Interviewer: The target is the mRNA interferase MazF from Pseudobutyrivibrio: MKEFYQGDIIKINGFGNVFLIVSKNAFIKERKMFHVSPIVNTDLINPMNIPINGVEGTEGTVICEEIKLIDPVARVCNKVDRINYWSIINISDAIQGMFEYD

The starting antibody Fv is: VH: EVQLQQSGAELVKPGASVKLSCKASGYTSTRTIFHWVKQRPGQGLEWIGLIITYKGVTYYNEKFKTRATLTVDKSSSTAYMQLSSLTSEDSAVYYCARSELRKGYLGFDVWGTGTTVTVSS VL: QIVLTQSPALMAASPGEKVTITCSVSSSINRAFLHWYQQKSETSPKPWIYGGSNLESGVPIRFSGSGSGTSYSLTISSLEAEDAATYYCQQSASDTLTFGGGTKLEIK

Computed backbone of the complex, before any changes:
């Protein structure tokens, strides 16, 4: 069984770009599903579009406002990299900030 | 205009500990990250570690992990670094610096005034 | 651990000259995580350039940053006397943040 964790960079069959797993590990363990945000090549920089550097060399920008729930039984997913702890915290903060009360 | 004001110079004996402070003036944010940096006389910069204000999450350079302790007092916007088991190699200027979550780059956008620590035998 | 190697370690140039300082990174990083600081003698470093090419507030437009992957540079298009300082590159791409050894720039 493949194991997936928050901060993993994955390929999902049918998509040209890679994705970052943004759900916390307790959610993934409980639900056997996870949320992803796409990683794209863009020069746009703002609080919701966050550059990352994967430990195996993946470069790109996470589009934090785009969130998709993925069932890894229904979709073929393969881990290709992961981001550092820093970037996980930064991205989680950005996603949480999007849903703060006004 | 954010400033980081650091505590005054320290003269200490080998084997002692020191606790340095870094107060952010007029600014409070749970997204603030405090970094600590060592600079020995005439030498470059060496990162010690960081603390994220919100949860007190810390990360250390392996070289300092057993001797450095980073804390933050959110109510006063003050970061602290305790460095133990001091030797002459620890004589340096110690800077605090700031970065901020959601700003994307983790570059330091404010540097503190520096605290000189002298370890004399 | 990512090692930053700056070149040259020491240089001197005359006012009006173009100056380029380089920072070589031991493995490729996203340029967003490459930063530059200016430090004058006996003072704290100052933020100078972040994300490879973005000037911090108050930095003269004669400064620029460029590069990607393993090779980055800071350029001064026309050197002024006030630019004498040590310049450090720094990466934040890995869990351990590291600095280059510095480039001391003197005015002839």
């Amino acid at each position: 069984m493949k194991e997936f964790y928050q901060g993993d960079i994955i390929k999902i069959n049918g998509f040209g770009n890679v994705f970052l797993i943004v759900s916390k590990n307790a959610f993934i363990k409980e639900r056997k599903m996870f949320h992803v945000s796409p990683i794209v090549n863009t020069d746009l920089i703002n609080p919701m579009n966050i550059p990352i550097n994967g430990v195996e060399g993946t470069e790109g920008t996470v589009i934090c406002e785009e969130i998709k729930l993925i069932d890894p039984v229904a979709r073929v997913c393969n881990k290709v990299d992961r981001i550092n702890y820093w970037s996980i915290i930064n991205i989680s903060d950005a996603i949480q900030g999007m849903f703060e009360y006004d | 205009e954010v400033q980081l004001q650091q505590s005054g110079a320290e003269l200490v004996k080998p084997g002692a500990s020191v606790k340095l402070s870094c107060k952010a003036s007029g600014y409070t944010s749970t997204r603030t990250i405090f970094h600590w940096v060592k600079q020995r006389p005439g030498q470059g910069l060496e990162w010690i570690g960081l603390i994220i204000t919100y949860k007190g999450v810390t990360y250390y350079n392996e070289k300092f992990k057993t001797r450095a302790t980073l804390t933050v007092d959110k109510s006063s916007s003050t970061a602290y670094m305790q460095l133990s088991s001091l030797t002459s190699e620890d004589s340096a200027v110690y800077y605090c610096a700031r970065s901020e979550l959601r700003k994307g780059y983790l570059g330091f956008d404010v540097w503190g005034t520096g605290t000189t620590v002298t370890v004399s035998s | 651990q990512i090692v930053l190697t700056q070149s040259p370690a020491l240089m001197a140039a005359s006012p009006g000259e173009k100056v380029t300082i380089t920072c070589s990174v031991s493995s490729s990083i996203n340029r967003a995580f490459l930063h530059w600081y200016q430090q004058k003698s006996e003072t704290s470093p100052k933020p100078w350039i972040y994300g490879g090419s973005n000037l911090e507030s108050g930095v003269p437009i004669r400064f620029s940053g460029s590069g990607s992957g393993t090779s980055y540079s800071l350029t001064i298009s026309s050197l002024e006397a006030e630019d004498a300082a040590t310049y450090y590159c720094q990466q934040s791409a890995s869990d351990t943040l590291t600095f280059g050894g510095g480039t001391k720039l003197e005015i002839k």

Designer: All the structures and binding outcomes we discuss are computed predictions, not measurements.

Interviewer: Numbering sequentially along each chain, with H: for heavy, L: for light and no prefix for the target, the first trial is H:K55I with L:G52A. What happens?

Designer: Predicted binding is about the same. H:K55 in CDR-H2 has no stable contact with the target, and the isoleucine only grazes I89. Neither glycine nor alanine at L:52 in CDR-L2 engages the target. The starting design remains the current lead.

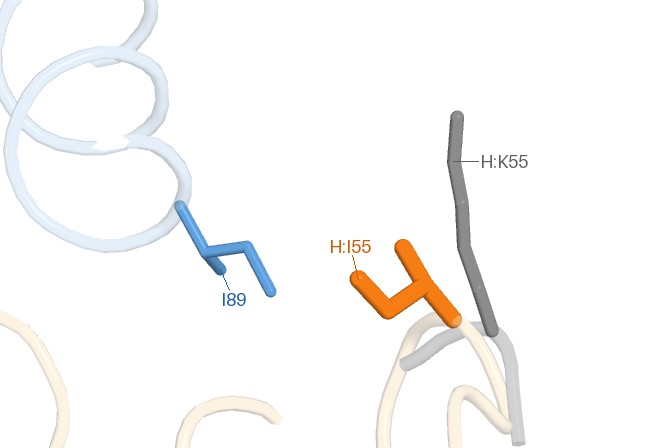
H:K55I near target I89, with the old side chain in gray, the new one in orange and the target in blue. The close-ups each come from a single predicted structure, whose polar contacts are dashed; only those that persist from model to model count as bonds in the text.

Interviewer: What does L:L97P do in CDR-L3?

Designer: It makes no real difference to predicted binding, so it is not kept. The leucine has no lasting contact here, and proline just brushes W86. The loop appears to tolerate proline's restricted backbone.

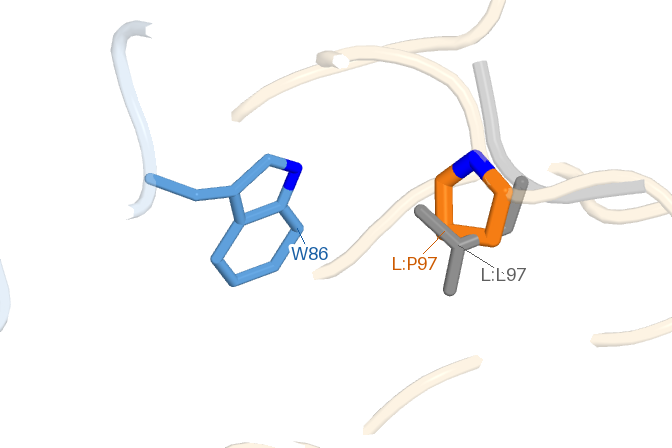
L:L97P beside target W86.

Interviewer: And if L:L97P comes with H:R31E?

Designer: Then predicted binding is weaker. Since L:L97P alone is neutral, H:R31E is the likely cause. This CDR-H1 arginine forms salt bridges with D93 and E100, whereas glutamate puts a negative charge beside D93, which should repel it. The backbone hydrogen bond from H:R102 to N90 also disappears.

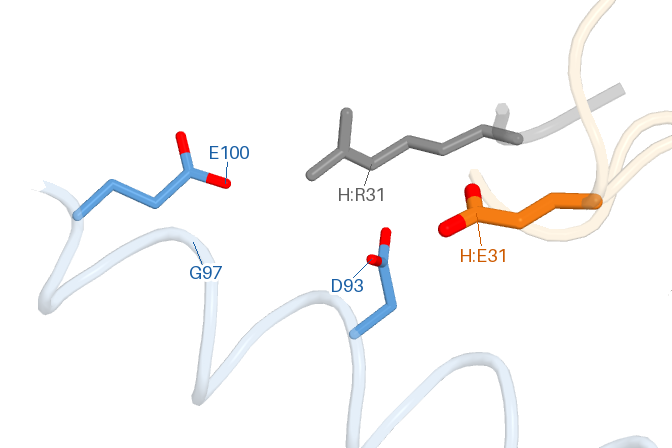
H:R31E with target D93, G97 and E100.

Interviewer: How does L:F33D fare?

Designer: It brings a large predicted loss. The phenylalanine in CDR-L1 lies against P51, I52 and N53. With aspartate, the binder cannot be placed reliably, so there are no new contacts to read. A small charged group is probably a poor substitute for a ring covering that surface.

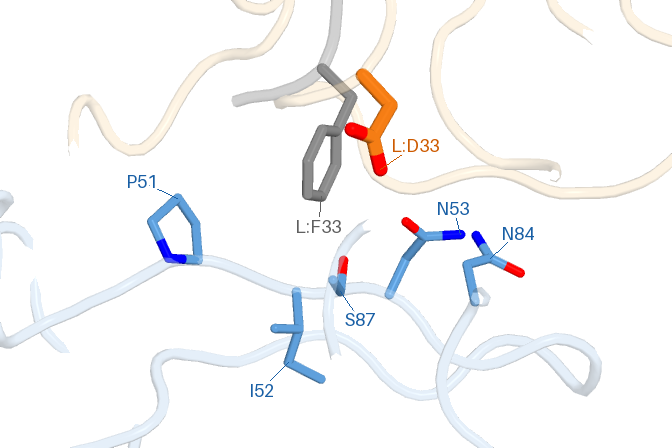
L:F33D among target P51, I52, N53, N84 and S87.

Interviewer: What about H:R31H together with L:N30Y?

Designer: Predicted binding is much weaker, and no trustworthy complex emerges. Histidine is mostly uncharged and unlikely to keep the arginine's salt bridges. L:N30 in CDR-L1 hydrogen bonds to the backbone of I52 and G60, a close fit that bulky tyrosine could hardly copy. Either mutation, or both, could be responsible.

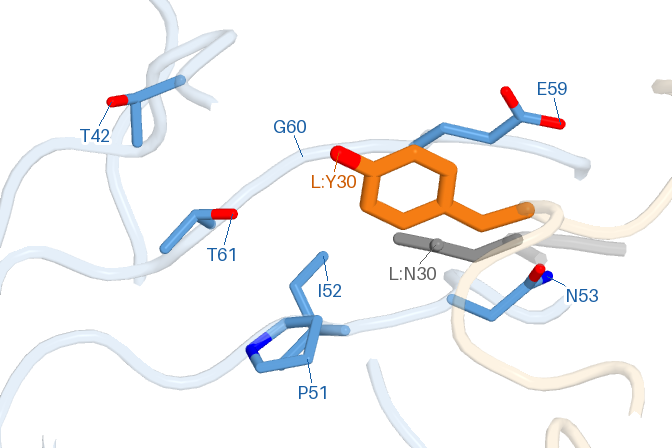
L:N30Y with nearby target residues, including I52, N53, E59 and G60.

Interviewer: Suppose H:R31N is paired with L:A93N.

Designer: The predicted loss is large, and the binder's position is uncertain. Asparagine at H:31 removes the positive charge facing D93 and E100. L:A93 in CDR-L3 rests against N53 and bonds to N84 through its own backbone, so a larger side chain may crowd that spot. This trial cannot separate the two effects.

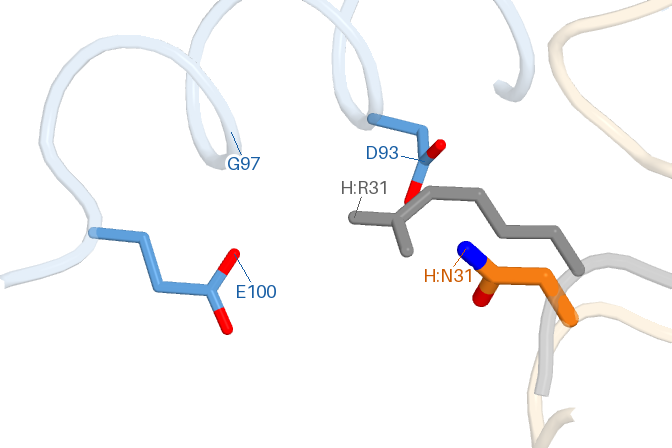
H:R31N with target D93, G97 and E100.

Interviewer: What comes of H:L101W with L:I29R?

Designer: Weaker predicted binding. H:L101 in CDR-H3 sits against I89 and D93, while tryptophan meets N90 instead. Its neighbor H:R102 loses its backbone bond to N90 and its packing against D93, and H:R31 loses its bridge to E100. L:R29 in CDR-L1 touches the target only lightly, as isoleucine does. New contacts, including a bridge from L:D95 to R82, do not compensate. The large ring may disturb CDR-H3, though neither mutation is tested alone.

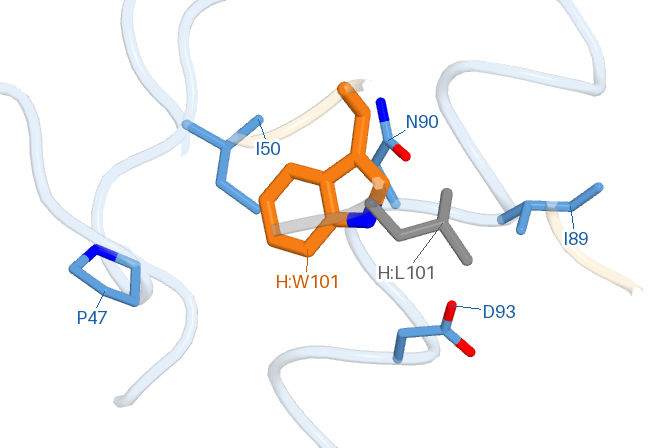
H:L101W among target P47, I50, I89, N90 and D93.

Interviewer: And H:T32L by itself?

Designer: Predicted binding is essentially unchanged. Although this CDR-H1 position adjoins H:R31, neither threonine nor leucine holds a contact with the target. The starting design is still the current lead.

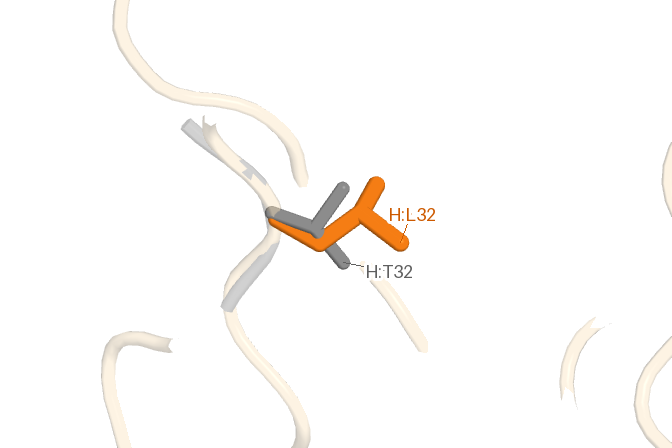
H:T32L, with no target residue close enough to draw.

Interviewer: How about combining H:Y54L and H:F108M?

Designer: That gives a predicted gain, and the pair enters the current lead. H:Y54 in CDR-H2 has no stable contact, and leucine only skims I89. Neither residue at H:108 in CDR-H3 engages the target. Elsewhere, L:F33 gains contact with W86 and L:D95 hydrogen bonds to N84, while H:R31 loses E100 and H:L50 loses W86. The binder may settle differently, but the contacts do not clearly explain the gain or assign it to either mutation.

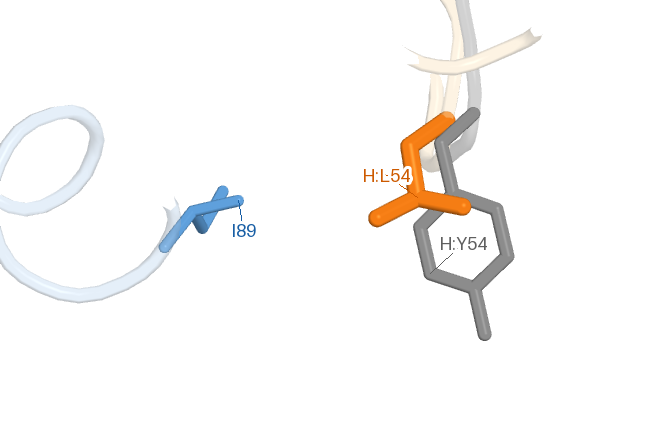
H:Y54L near target I89, with the old binder laid onto the new pose.

Interviewer: On that background, what do H:I52V and L:F33N do?

Designer: They make predicted binding far weaker. H:I52 in CDR-H2 presses against W86 and I89, and the shorter valine holds neither. Asparagine at L:33 hydrogen bonds to N53 but gives up the ring's packing across P51, I52, N53 and W86. L:N30 also loses its bond to I52. Both mutations remove nonpolar contact, so both may contribute.

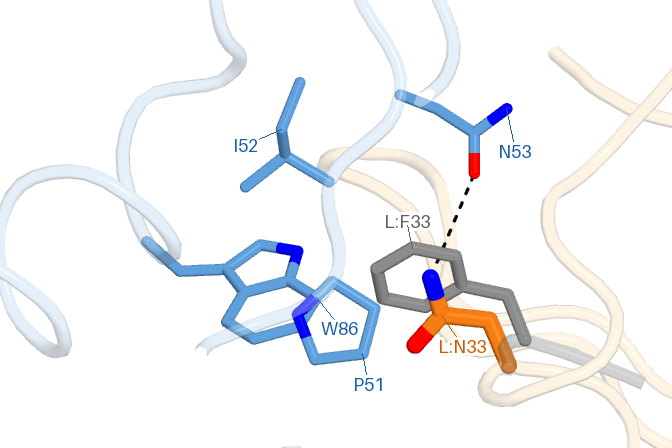
L:F33N with target P51, I52, N53 and W86.

Interviewer: What is the result of L:D95L?

Designer: A predicted loss. The aspartate in CDR-L3 lies against N84 and hydrogen bonds to it. Leucine cannot make that bond and leans on W86 instead, while L:F33 loses W86 and H:L101 loses I89. Added nonpolar contact here does not seem to repay the missing polar one.

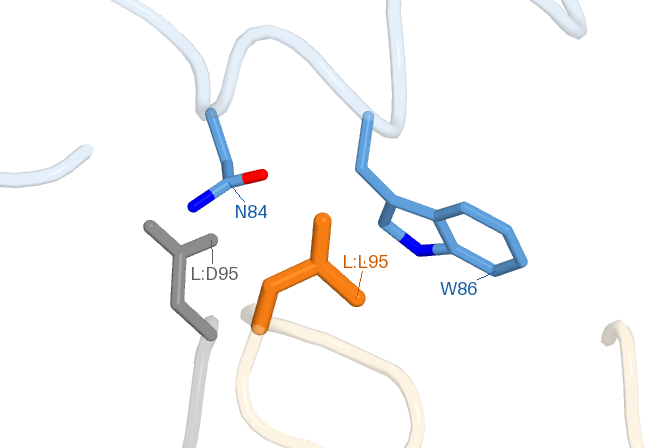
L:D95L with target N84 and W86.

Interviewer: Take L:I29N with L:F33R, both in CDR-L1.

Designer: Predicted binding is much weaker, with no dependable arrangement of the complex. L:I29 only brushes N53 and E59, whereas L:F33 covers a broad patch that a flexible, charged arginine may suit poorly. That fits the earlier trials at L:33, although L:I29N could also affect the loop.

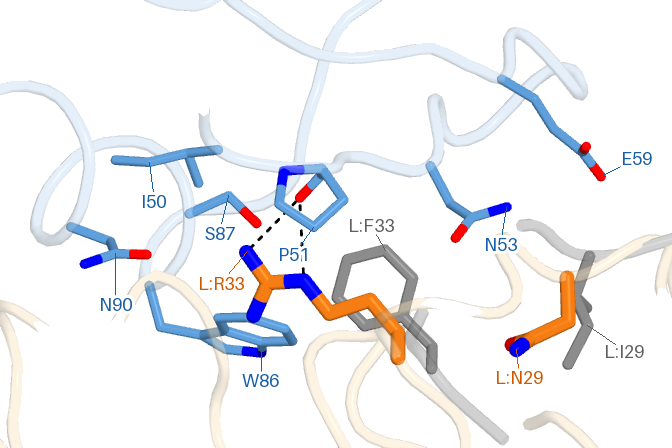
L:F33R and L:I29N with target residues including P51, N53, E59 and W86.

Interviewer: What happens with L:D95H?

Designer: Predicted binding holds level, so the current lead keeps its aspartate. Histidine lies against N84 and W86, and exchanges the hydrogen bond to N84 for one to the backbone of Y85. Set beside the leucine result, this suggests that hydrogen bonding matters more here than negative charge.

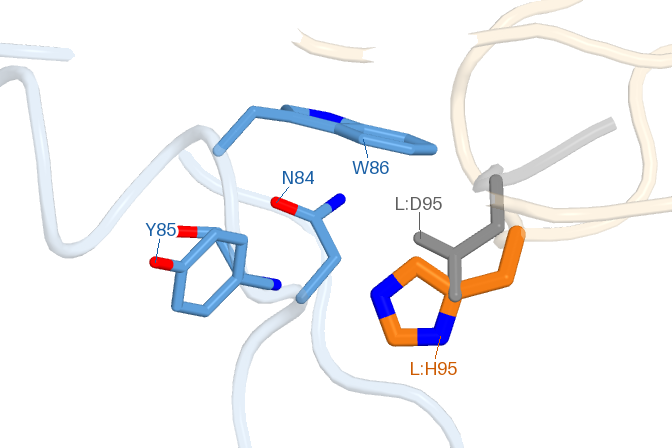
L:D95H with target N84, Y85 and W86.

Interviewer: And L:D95H together with L:F33N?

Designer: The pair produces a large predicted loss and leaves the binder without a reliable placement. Because L:D95H alone is neutral on this same lead, the evidence points to L:F33N. A small polar amide apparently cannot replace the ring's packing along P51, I52 and N53.

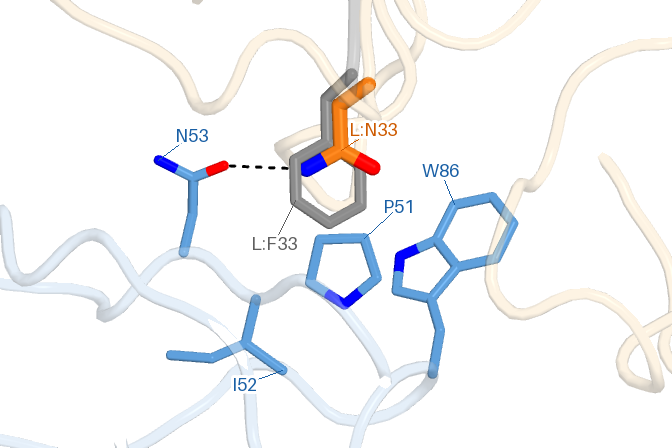
L:F33N beside target P51, I52, N53 and W86.

Interviewer: How does L:F33W do alongside L:I29R?

Designer: Predicted binding is far weaker. Tryptophan touches P51 and hydrogen bonds to its backbone, but loses the phenylalanine's contacts with I52, N53 and W86. L:R29 now rests on N53, while the bonds from L:N30 to I52 and from L:D95 to N84 vanish. Being aromatic may not be enough at L:33, but L:I29R also appears in an earlier predicted loss and could share the blame.

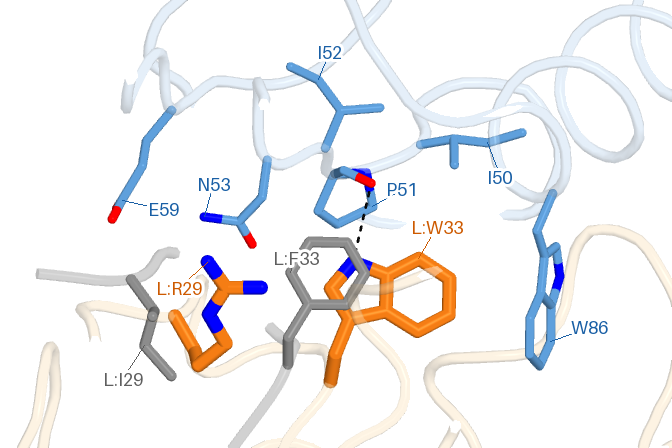
L:F33W and L:I29R with target I50, P51, I52, N53, E59 and W86.

Interviewer: What about H:L101I with L:G52A?

Designer: Predicted binding is stronger, and both mutations join the current lead. Leucine at H:101 packs only against I89 on this background, while isoleucine reaches W86, I89 and N90. Nearby, H:R31 and H:L54 settle against I89 as H:I52 leaves it, and H:L50 regains W86 as L:F33 loses it. L:A52 makes no stable contact. Isoleucine's branching closer to the backbone plausibly fits this helical surface better, but no trial isolates it.

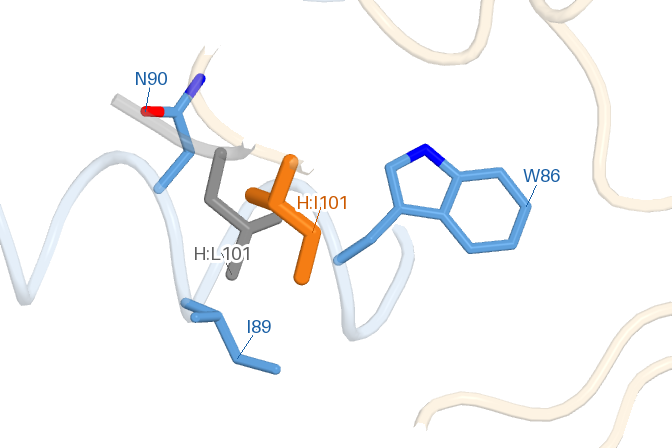
H:L101I with target W86, I89 and N90.

Interviewer: What does H:L106Y do?

Designer: It yields a predicted gain and is carried into the current lead. Leucine at this CDR-H3 position packs against W86. Tyrosine preserves that contact and adds hydrogen bonds to S87 and N90. A ring tipped with a hydroxyl seems well matched to a tryptophan with polar neighbors.

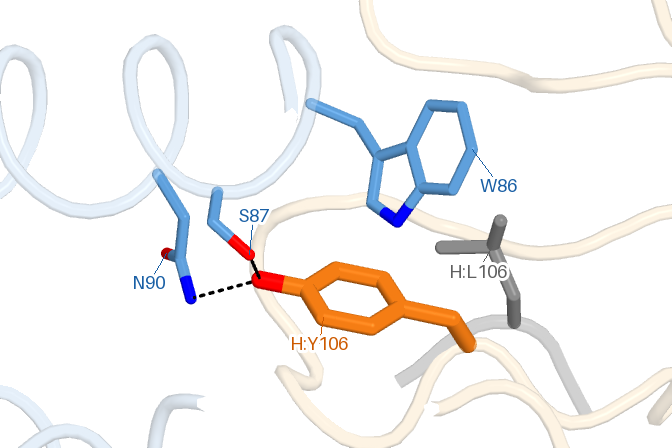
H:L106Y with target W86, S87 and N90.

Interviewer: And H:Y105F combined with H:Y106E?

Designer: Predicted binding weakens, so neither is kept. H:Y105 in CDR-H3 rests on I45, which phenylalanine only grazes. Glutamate at H:106 still meets W86 but lacks the bonds to S87 and N90. Both mutations remove a tyrosine hydroxyl, and their separate costs are unknown.

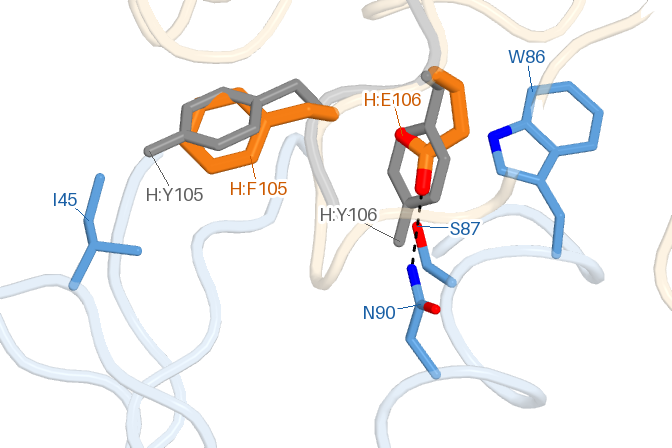
H:Y106E and H:Y105F with target I45, W86, S87 and N90.

Interviewer: Which design comes out best overall?

Designer: The one carrying H:Y54L, H:L101I, H:L106Y, H:F108M and L:G52A. Its predicted binding is much stronger than the starting design's, and its interface is modelled with confidence. Its sequence is: VH: EVQLQQSGAELVKPGASVKLSCKASGYTSTRTIFHWVKQRPGQGLEWIGLIITLKGVTYYNEKFKTRATLTVDKSSSTAYMQLSSLTSEDSAVYYCARSEIRKGYYGMDVWGTGTTVTVSS VL: QIVLTQSPALMAASPGEKVTITCSVSSSINRAFLHWYQQKSETSPKPWIYGASNLESGVPIRFSGSGSGTSYSLTISSLEAEDAATYYCQQSASDTLTFGGGTKLEIK

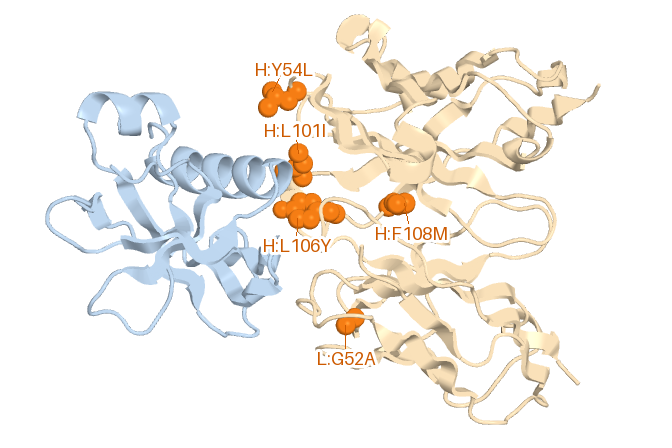
The whole final complex, with the target in pale blue, the binder in pale orange and side chains that differ from the start as orange spheres.

Interviewer: So what does this target want from a binder?

Designer: The predictions favor nonpolar cover over the helix bearing Y85, W86 and I89. That comes from H:I33, H:L50, H:I52, H:L54, H:V57, H:Y59 and L:L97, together with a branched aliphatic residue at H:101. They also favor polar partners along that helix: tyrosine at H:106 for S87 and N90, H:R102 for N90, and a positive arginine at H:31 for D93.

On the strand from P51 to N53, they favor phenylalanine at L:33, supported by the hydrogen bonds of L:N30 and a small L:A93, though those two are only changed in pairs. L:95 appears to need a polar side chain, and its aspartate bridges to R82 in the final model.

The predictions argue against negative charge at H:31, leucine at L:95 and replacing L:F33, since every variant lacking that phenylalanine shows a large predicted loss. With less certainty, they also discourage bulky rings at H:101 or L:30, shortening H:I52 and giving up the CDR-H3 tyrosines.